The surface covered by this nanobody is a patch of beta strands and an adjoining loop on a bacterial sulphur oxidation protein, a SoxZ domain-containing protein. The patch mixes charged and polar side chains with a few hydrophobic ones.

The target sequence is: MIEKRLLNDNITIRKPVQSMVPGTRQPVYDYEVLATGIKARFDPGGTPSSRNVMGQTPKRTFRLFLNPTELKANYEIIRESDGEVFIATDVKNFWGHHLEATVEEKK

The starting nanobody is: EVQLVESGGGVVQPGGSLRLSCVASRIDFSISPMAWYRQTPGNQRDWLATITSDGSPNYADSVKGRFTVSRDNAKNTVYLQMNSLRPEDTALYYCRDLATDYWGQGTLVTVSS

In silico complex, binder last:
């Protein structure tokens, strides 16, 4: 378990969900809240994924550290301190002690 | 569907104060972190403040010390108290429920002589 004083951010975790438009086969994709107020830490995930590509600001990537909770790739993460939205791309479970995830800014 | 309705915007002189309200419906407000943003024409929405479900606030540097976010969970309402208003605070102010990622329609604040 990571000591809570090292987990200096709060996050909201949202799970992807799919449903159908009533009376059709047309899918609707959205997210449902899974948990709020989860203590977490964002560390730099290294250099931005692309540097100087087409003059655009590189998409920011972070390492996310948190204690065990339901989190999988493609879940949405909202950093509560400033409302920034991320997508989890890789989630590793360290023998039930903690989770580490890669998260990328969602536009 | 989730609804967030902002109110309390208006015209105020520089140095004045306003209190904005955002009433939420069809959400579990007791667990929802709520945030305030503002937007000027031609610009992206700027984050101003977040309040956690248990009442812990965070502020952008641009408003720290002048704006206070608070909540009343019994009324499903989040507030933004804006003091020492300046002309550059003129904007459309939005609330956002971070749990559902829904936004209100905004309330206009104009700070002018």
């Amino acid at each position: 378990m990571i000591e809570k004083r090292l987990l200096n951010d709060n996050i909201t975790i949202r799970k992807p969900v799919q449903s159908m438009v009533p009376g059709t086969r047309q899918p609707v994709y959205d997210y449902e809240v899974l948990a709020t107020g989860i203590k977490a830490r964002f560390d730099p995930g290294g250099t931005p994924s692309s540097r100087n590509v087409m003059g655009q600001t590189p998409k920011r990537t972070f390492r996310l550290f948190l204690n065990p909770t339901e989190l999988k790739a493609n879940y949405e993460i909202i950093r509560e301190s400033d409302g920034e939205v991320f997508i989890a791309t890789d989630v590793k479970n360290f023998w039930g002690h903690h989770l580490e995830a890669t998260v990328e800014e969602k536009k | 569907e989730v609804q967030l309705v902002e109110s309390g915007g208006g015209v105020v002189q520089p140095g004045g104060s306003l209190r904005l309200s955002c009433v939420a419906s069809r959400i579990d407000f007791s667990i929802s972190p709520m945030a305030w943003y503002r937007q000027t024409p031609g610009n992206q929405r700027d984050w101003l403040a977040t309040i956690t479900s248990d009442g812990s606030p965070n502020y952008a540097d641009s408003v720290k010390g002048r704006f206070t976010v608070s909540r009343d969970n019994a009324k499903n309402t989040v507030y933004l108290q804006m003091n020492s208003l300046r002309p550059e605070d003129t904007a459309l102010y939005y609330c956002r429920d971070l749990a559902t990622d829904y936004w209100g329609q905004g309330t206009l604040v104009t700070v002018s002589s």

Every structure here is computed rather than measured, and each effect on binding is a prediction drawn from how a model rates the interface. Positions are numbered sequentially along each chain, not by an antibody scheme.

At the start, the binder's CDR1 meets target T36 through an I31 backbone hydrogen bond, while P33 rests on target T36 and E80. Framework W47 and CDR2 residues T50 and N58 cover the target loop of E80, S81 and D82. CDR3 reaches target R14, V33, I78, E80 and G83. All replacements are in the binder, and each mutant is made from and compared with the parent sequence, meaning the best design so far.

What happens with L to V at position 98 and T to N at position 100, both in CDR3? Predicted affinity falls, and the parent sequence stays. L98 lies against target I78, E80 and G83, whereas the shorter valine only grazes I78 and G83. N100 brushes target R14 and V33 without the backbone hydrogen bond that T100 makes to R14. Either loss could be responsible.

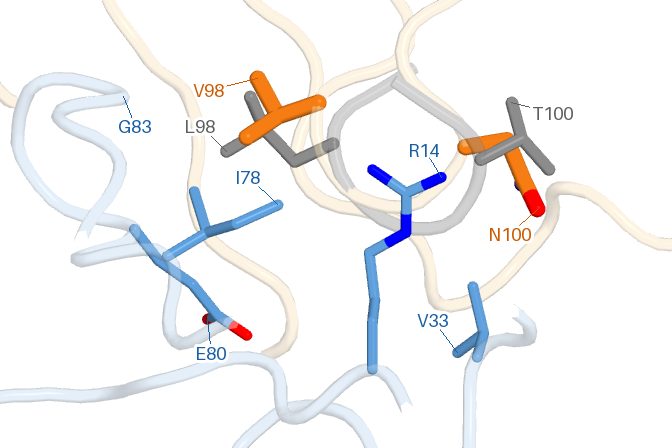
L to V at position 98 and T to N at position 100 near target R14, I78 and G83, with old side chains gray, new ones orange and target residues blue. Here and below, any dashes link polar atoms that lie close in one sampled model; the text goes by what most predictions agree on, which may be fewer bonds.

How does CDR3 take L to F at position 98 with A to D at position 99? This mutant ranks far lower and is dropped. In the parent sequence, A99 sits against target V33 and makes a backbone hydrogen bond to R14. The mutant cannot be placed reliably, so crowding by the ring or a charge beside hydrophobic V33 are only possible explanations.

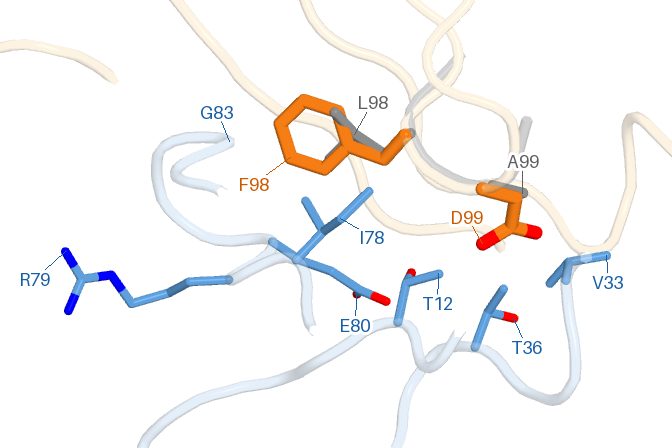
L to F at position 98 and A to D at position 99, overlaid on the parent's pose near target V33, I78 and E80.

What about D to W at position 101, further along CDR3? Predicted affinity decreases sharply, so aspartate remains. D101 forms a salt bridge with target R14, though it also lies near the like charge of E76. Tryptophan gives no dependable binding pose, perhaps because its large ring fits poorly here.

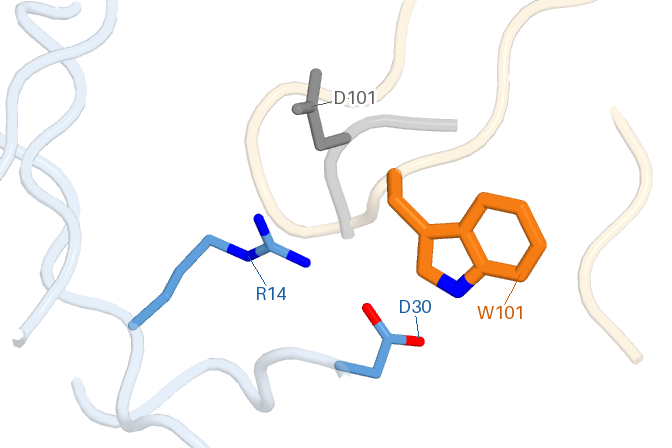
D to W at position 101, overlaid on the parent's pose near target R14 and D30.

In CDR1, what does P to R at position 33 do? It is predicted to weaken binding greatly and is discarded. The compact proline nestles against target T36 and E80. Arginine might in principle pair with that glutamate, but no convincing complex emerges.

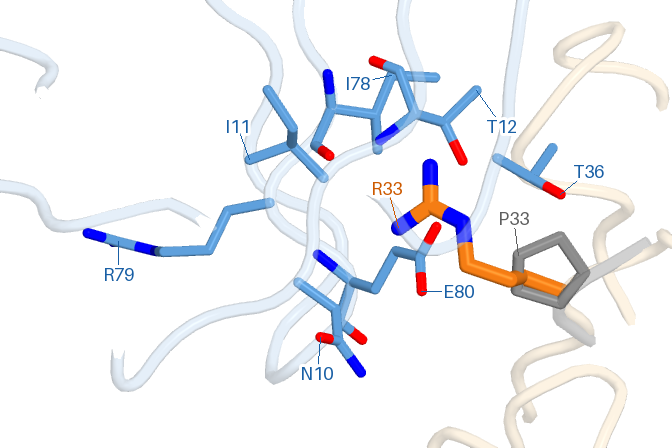
P to R at position 33, superimposed on the parent's pose near target T12, T36 and E80.

And P to L at position 33? This mutant is far inferior by the score, and proline stays. Its placement is uncertain too. Since both a charged and a hydrophobic replacement fare badly, the spot beside target T36 and E80 probably suits proline's small size or rigid backbone.

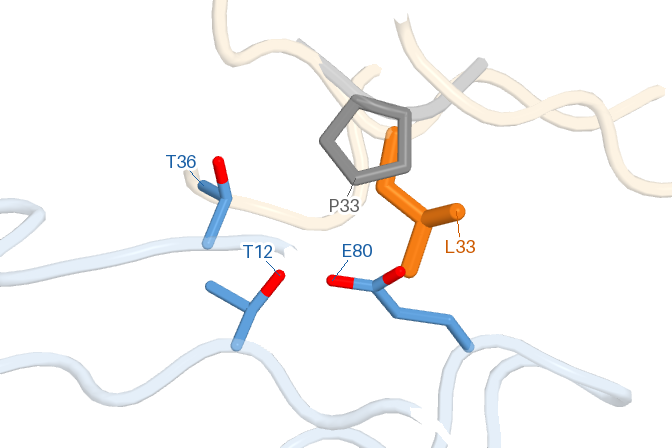
P to L at position 33, superimposed on the parent's pose near target T12, T36 and E80.

What follows from S to D at position 56, in CDR2? Predicted affinity rises, and this mutant becomes the parent sequence. Neither serine nor aspartate holds a steady contact with the target at this stage, so the contacts do not explain the gain.

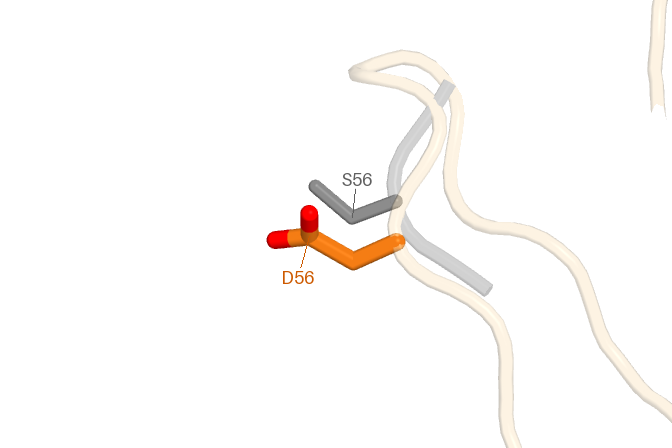
S to D at position 56, with no target residue close enough to draw.

How do N to S at position 58 and L to W at position 98 fare together? They rank far lower, and neither is kept. N58 in CDR2 leans on target S81, and L98 on I78 and E80, but the mutant has no trustworthy pose for comparison. Serine may fall short or tryptophan may be too bulky, and the two effects cannot be separated.

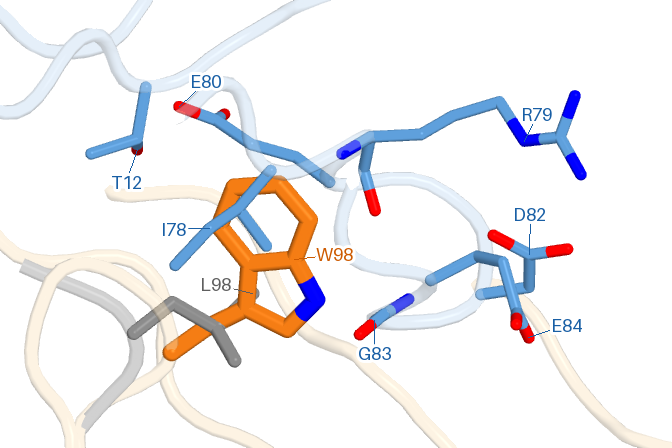
L to W at position 98, laid over the parent's pose near target I78, E80 and G83.

What is the effect of T to N at position 52, in CDR2? Predicted affinity decreases, and the parent sequence is unchanged. Both side chains make only glancing contact with target N10 and E80, leaving no visible reason for the difference.

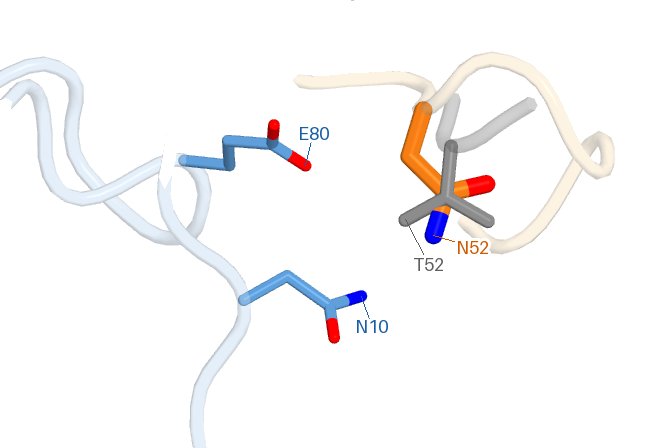
T to N at position 52, beside target N10 and E80.

What comes of L to K at position 98? Predicted affinity falls steeply, so leucine stays. Lysine offers a positive charge near target E80, yet the mutant finds no well-defined position. A plausible reading is that leucine's branched hydrocarbon fits against I78 and E80 in a way that a flexible, charged chain cannot.

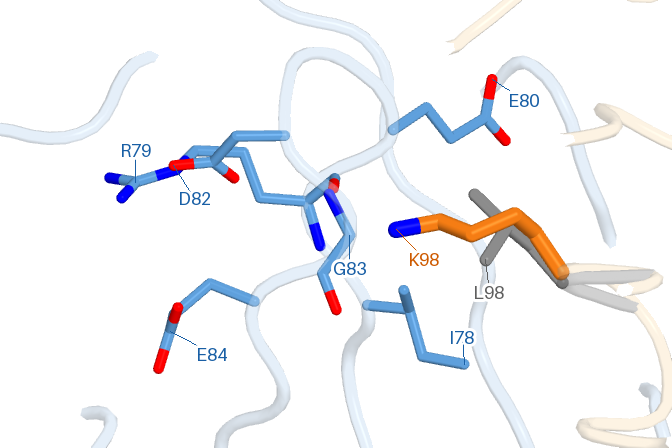
L to K at position 98, laid over the parent's pose near target I78, E80 and D82.

Where do T to R at position 50 and A to Q at position 99 lead? The pair is far inferior by the score and is set aside. T50 touches target E80 and hydrogen bonds to its backbone, while A99 lies against V33. Both replacements add length at close contacts, which may crowd them, though the modelled complex is too uncertain to show it.

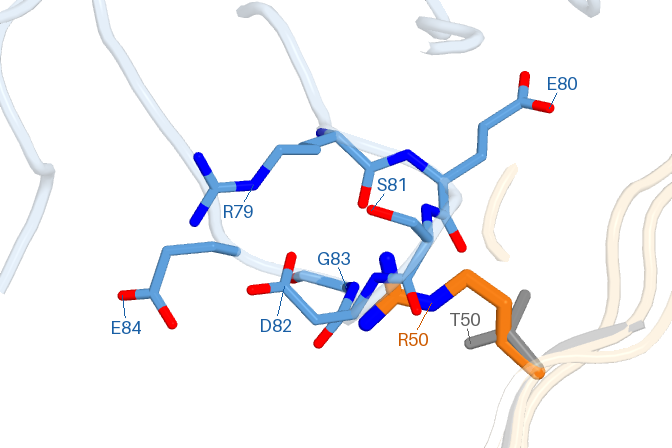
T to R at position 50, overlaid on the parent's pose near target E80, S81 and D82.

What if CDR3 receives R to S at position 96 and L to D at position 98? Together they are predicted to weaken binding greatly, and the parent sequence stands. Serine lacks the reach of R96, which hydrogen bonds to the backbone of target G83, and aspartate would put a negative charge where leucine meets I78 and E80. With no reliable pose, both explanations remain inferences.

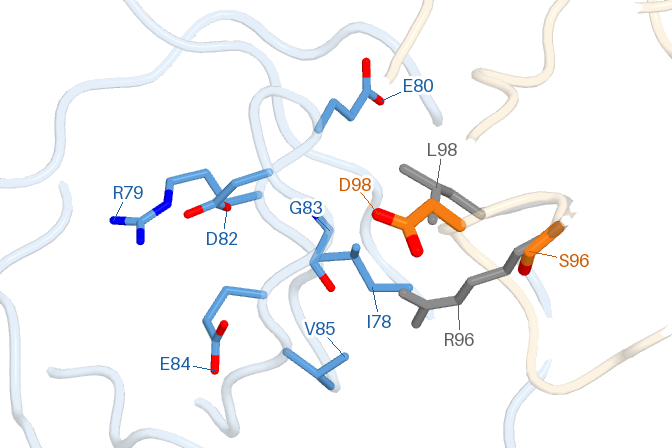
R to S at position 96 and L to D at position 98, overlaid on the parent's pose near target I78, E80 and G83.

How does L to I at position 98 compare? It ranks far lower and is not carried forward. Isoleucine still contacts target I78 and E80, and binder T50 and N58 gain hydrogen bonds to the backbone of target S81, but binder T100 loses its backbone bond to R14. Branching nearer the main chain may shift CDR3, although these changes hardly account for so large a drop.

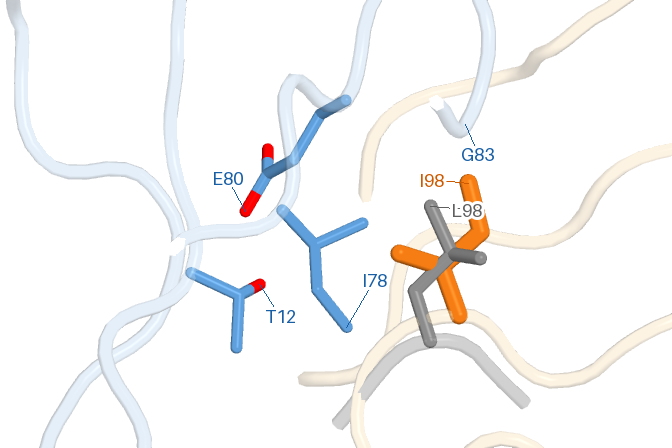
L to I at position 98, beside target T12, I78, E80 and G83.

What do P to I at position 57 and D to Q at position 101 bring? Predicted affinity increases, and both enter the parent sequence. Position 57 in CDR2 has no steady target contact before or after. Q101 trades the salt bridge for packing against target R14 and I78, with no negative charge near E76. Meanwhile binder R96 loses its bond to target G83, and L98 its contact with I78. Relief of repulsion may help, but this mutant alone cannot assign the credit.

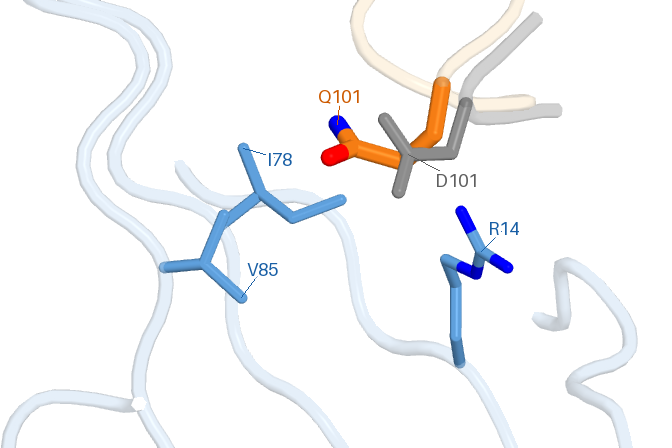
D to Q at position 101, beside target R14, I78 and V85.

What does N to H at position 58 do? Predicted affinity is about level, so asparagine is retained. Histidine rests on target S81 just as asparagine does. Binder S53 also picks up contact with target T36 and a backbone hydrogen bond to E80, a reminder that added contacts need not raise a design's rank.

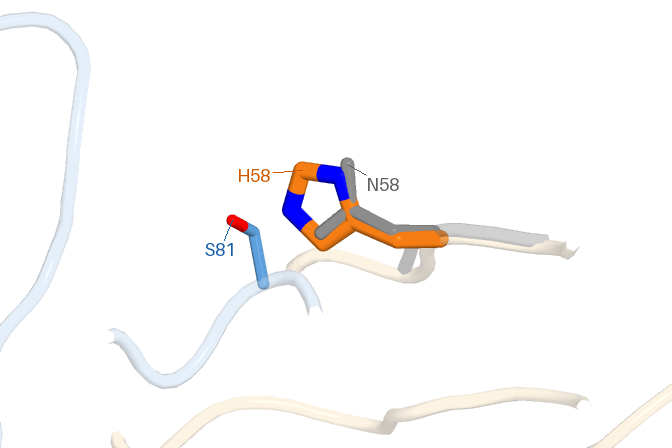
N to H at position 58, beside target S81.

How does T to N at position 52 fare in the current parent sequence? It is predicted to strengthen binding and is adopted. Where threonine skims target N10 and E80, the asparagine amide now hydrogen bonds to E80, and binder D56 gains a salt bridge with target K39. The same replacement ranks lower without I57 and Q101, which suggests that one or both alter how CDR2 meets the target.

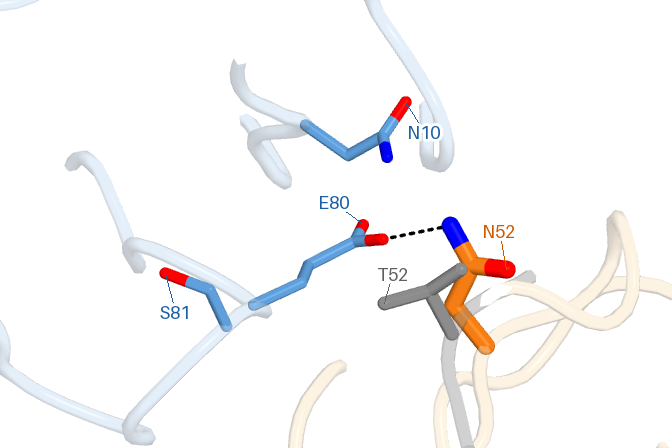
T to N at position 52, beside target N10, E80 and S81.

What happens with Q to D at position 101? The mutant is inferior by the score, and glutamine stays. The salt bridge to target R14 returns, as do the contacts of binder R96 with G83 and L98 with I78, but so does the like charge near target E76. This reversal isolates position 101 and favors glutamine in this background, probably because it lies against R14 and I78 without that repulsion.

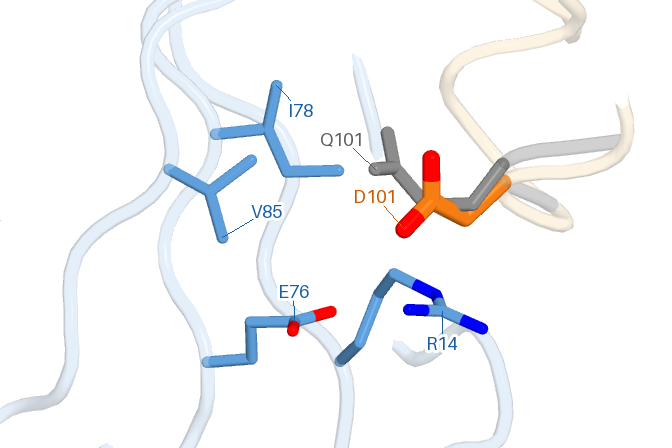
Q to D at position 101, beside target R14, E76, I78 and V85.

What about A to Y at position 99? Predicted affinity falls a long way, and alanine is kept. The mutant cannot be positioned with any certainty. Alanine sits close to target V33 while its backbone bonds to R14, so there may be little room for a ring. That reading also fits the paired mutants carrying aspartate or glutamine here.

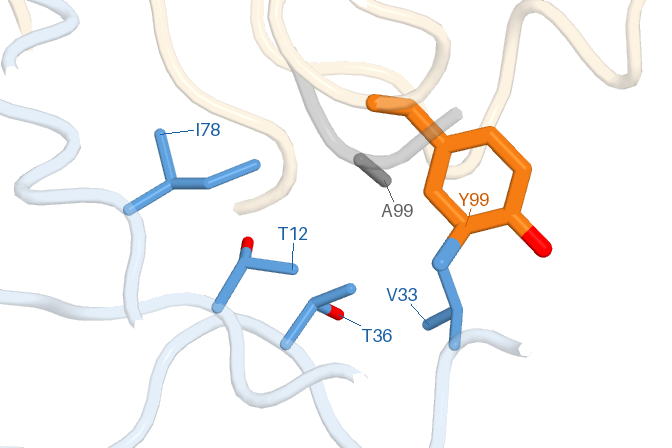
A to Y at position 99, superimposed on the parent's pose near target T12, V33, T36 and I78.

How does the design respond to T to S at position 100? It ranks about the same, and the parent sequence keeps threonine. Serine touches target R14 and V33 only lightly and lacks the backbone hydrogen bond to R14. That bond therefore seems dispensable here, which cautions against blaming earlier drops on its loss alone.

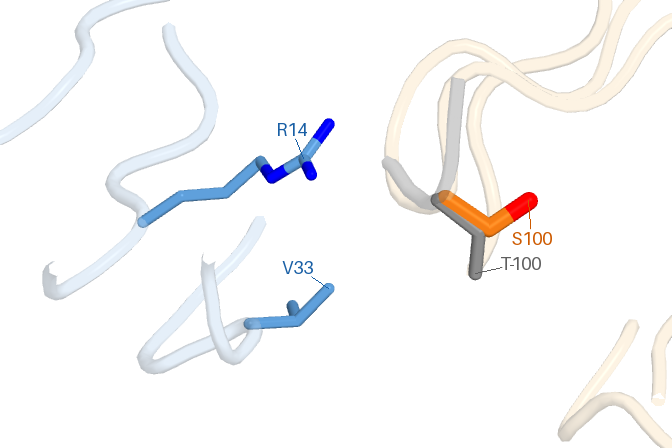
T to S at position 100, beside target R14 and V33.

What results from Q to V at position 101? Predicted affinity decreases greatly, so glutamine remains. Valine still lies against target R14 but no longer against I78. The short, branched side chain probably lacks the reach to span both.

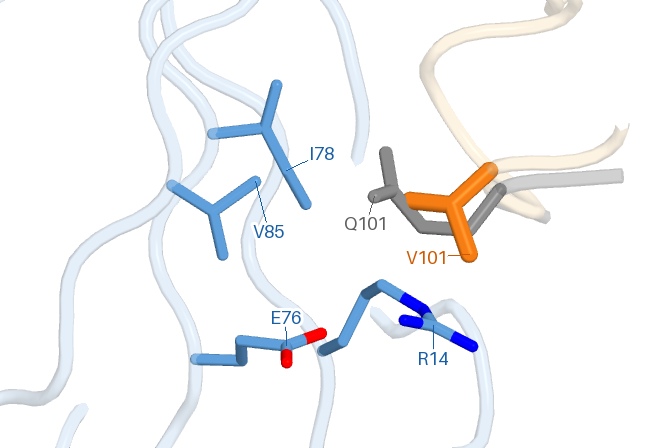
Q to V at position 101, beside target R14, E76, I78 and V85.

The best design overall carries S to D at position 56, P to I at position 57, D to Q at position 101 and T to N at position 52. It ranks far higher than the start, and its interface is predicted with confidence.

Its sequence is: EVQLVESGGGVVQPGGSLRLSCVASRIDFSISPMAWYRQTPGNQRDWLATINSDGDINYADSVKGRFTVSRDNAKNTVYLQMNSLRPEDTALYYCRDLATQYWGQGTLVTVSS

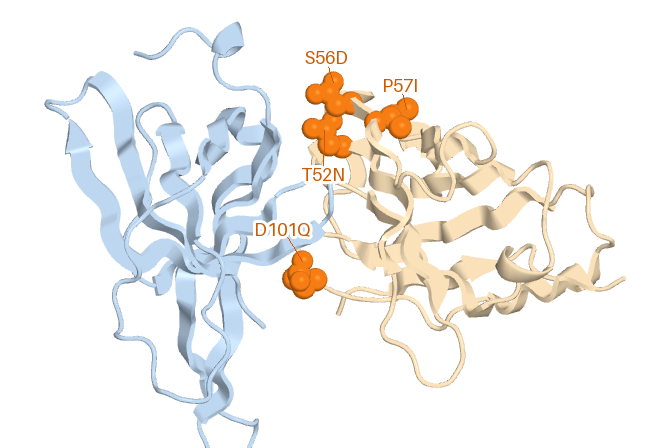
The whole final complex, with the target pale blue, the binder pale orange and side chains that differ from the start as orange spheres.

Against this target, the predictions favor a binder that surrounds E80 with closely fitting, uncharged side chains: proline at 33, threonine at 50, leucine at 98 and, alongside I57 and Q101, a hydrogen-bonding asparagine at 52. Around them, binder I31 bonds through its backbone to target T36, W47 covers target S81 and D82, and either asparagine or histidine at 58 serves against S81. An aspartate at 56 is favored, and in the final model it reaches target K39 and N10. Facing target R14, V33 and I78, the preference is for a small alanine at 99, threonine or serine at 100, and a neutral, extended glutamine at 101.

The predictions argue against larger residues at 33 and 99, and against tryptophan, valine or aspartate in place of Q101. Every mutant that replaces L98 ranks lower, even with isoleucine, and every one that adds a positive charge beside target E80 ranks far lower. Close fit appears to count for more there than charge pairing, and a replacement that ranks lower in one parent sequence can deserve another test once other positions have changed.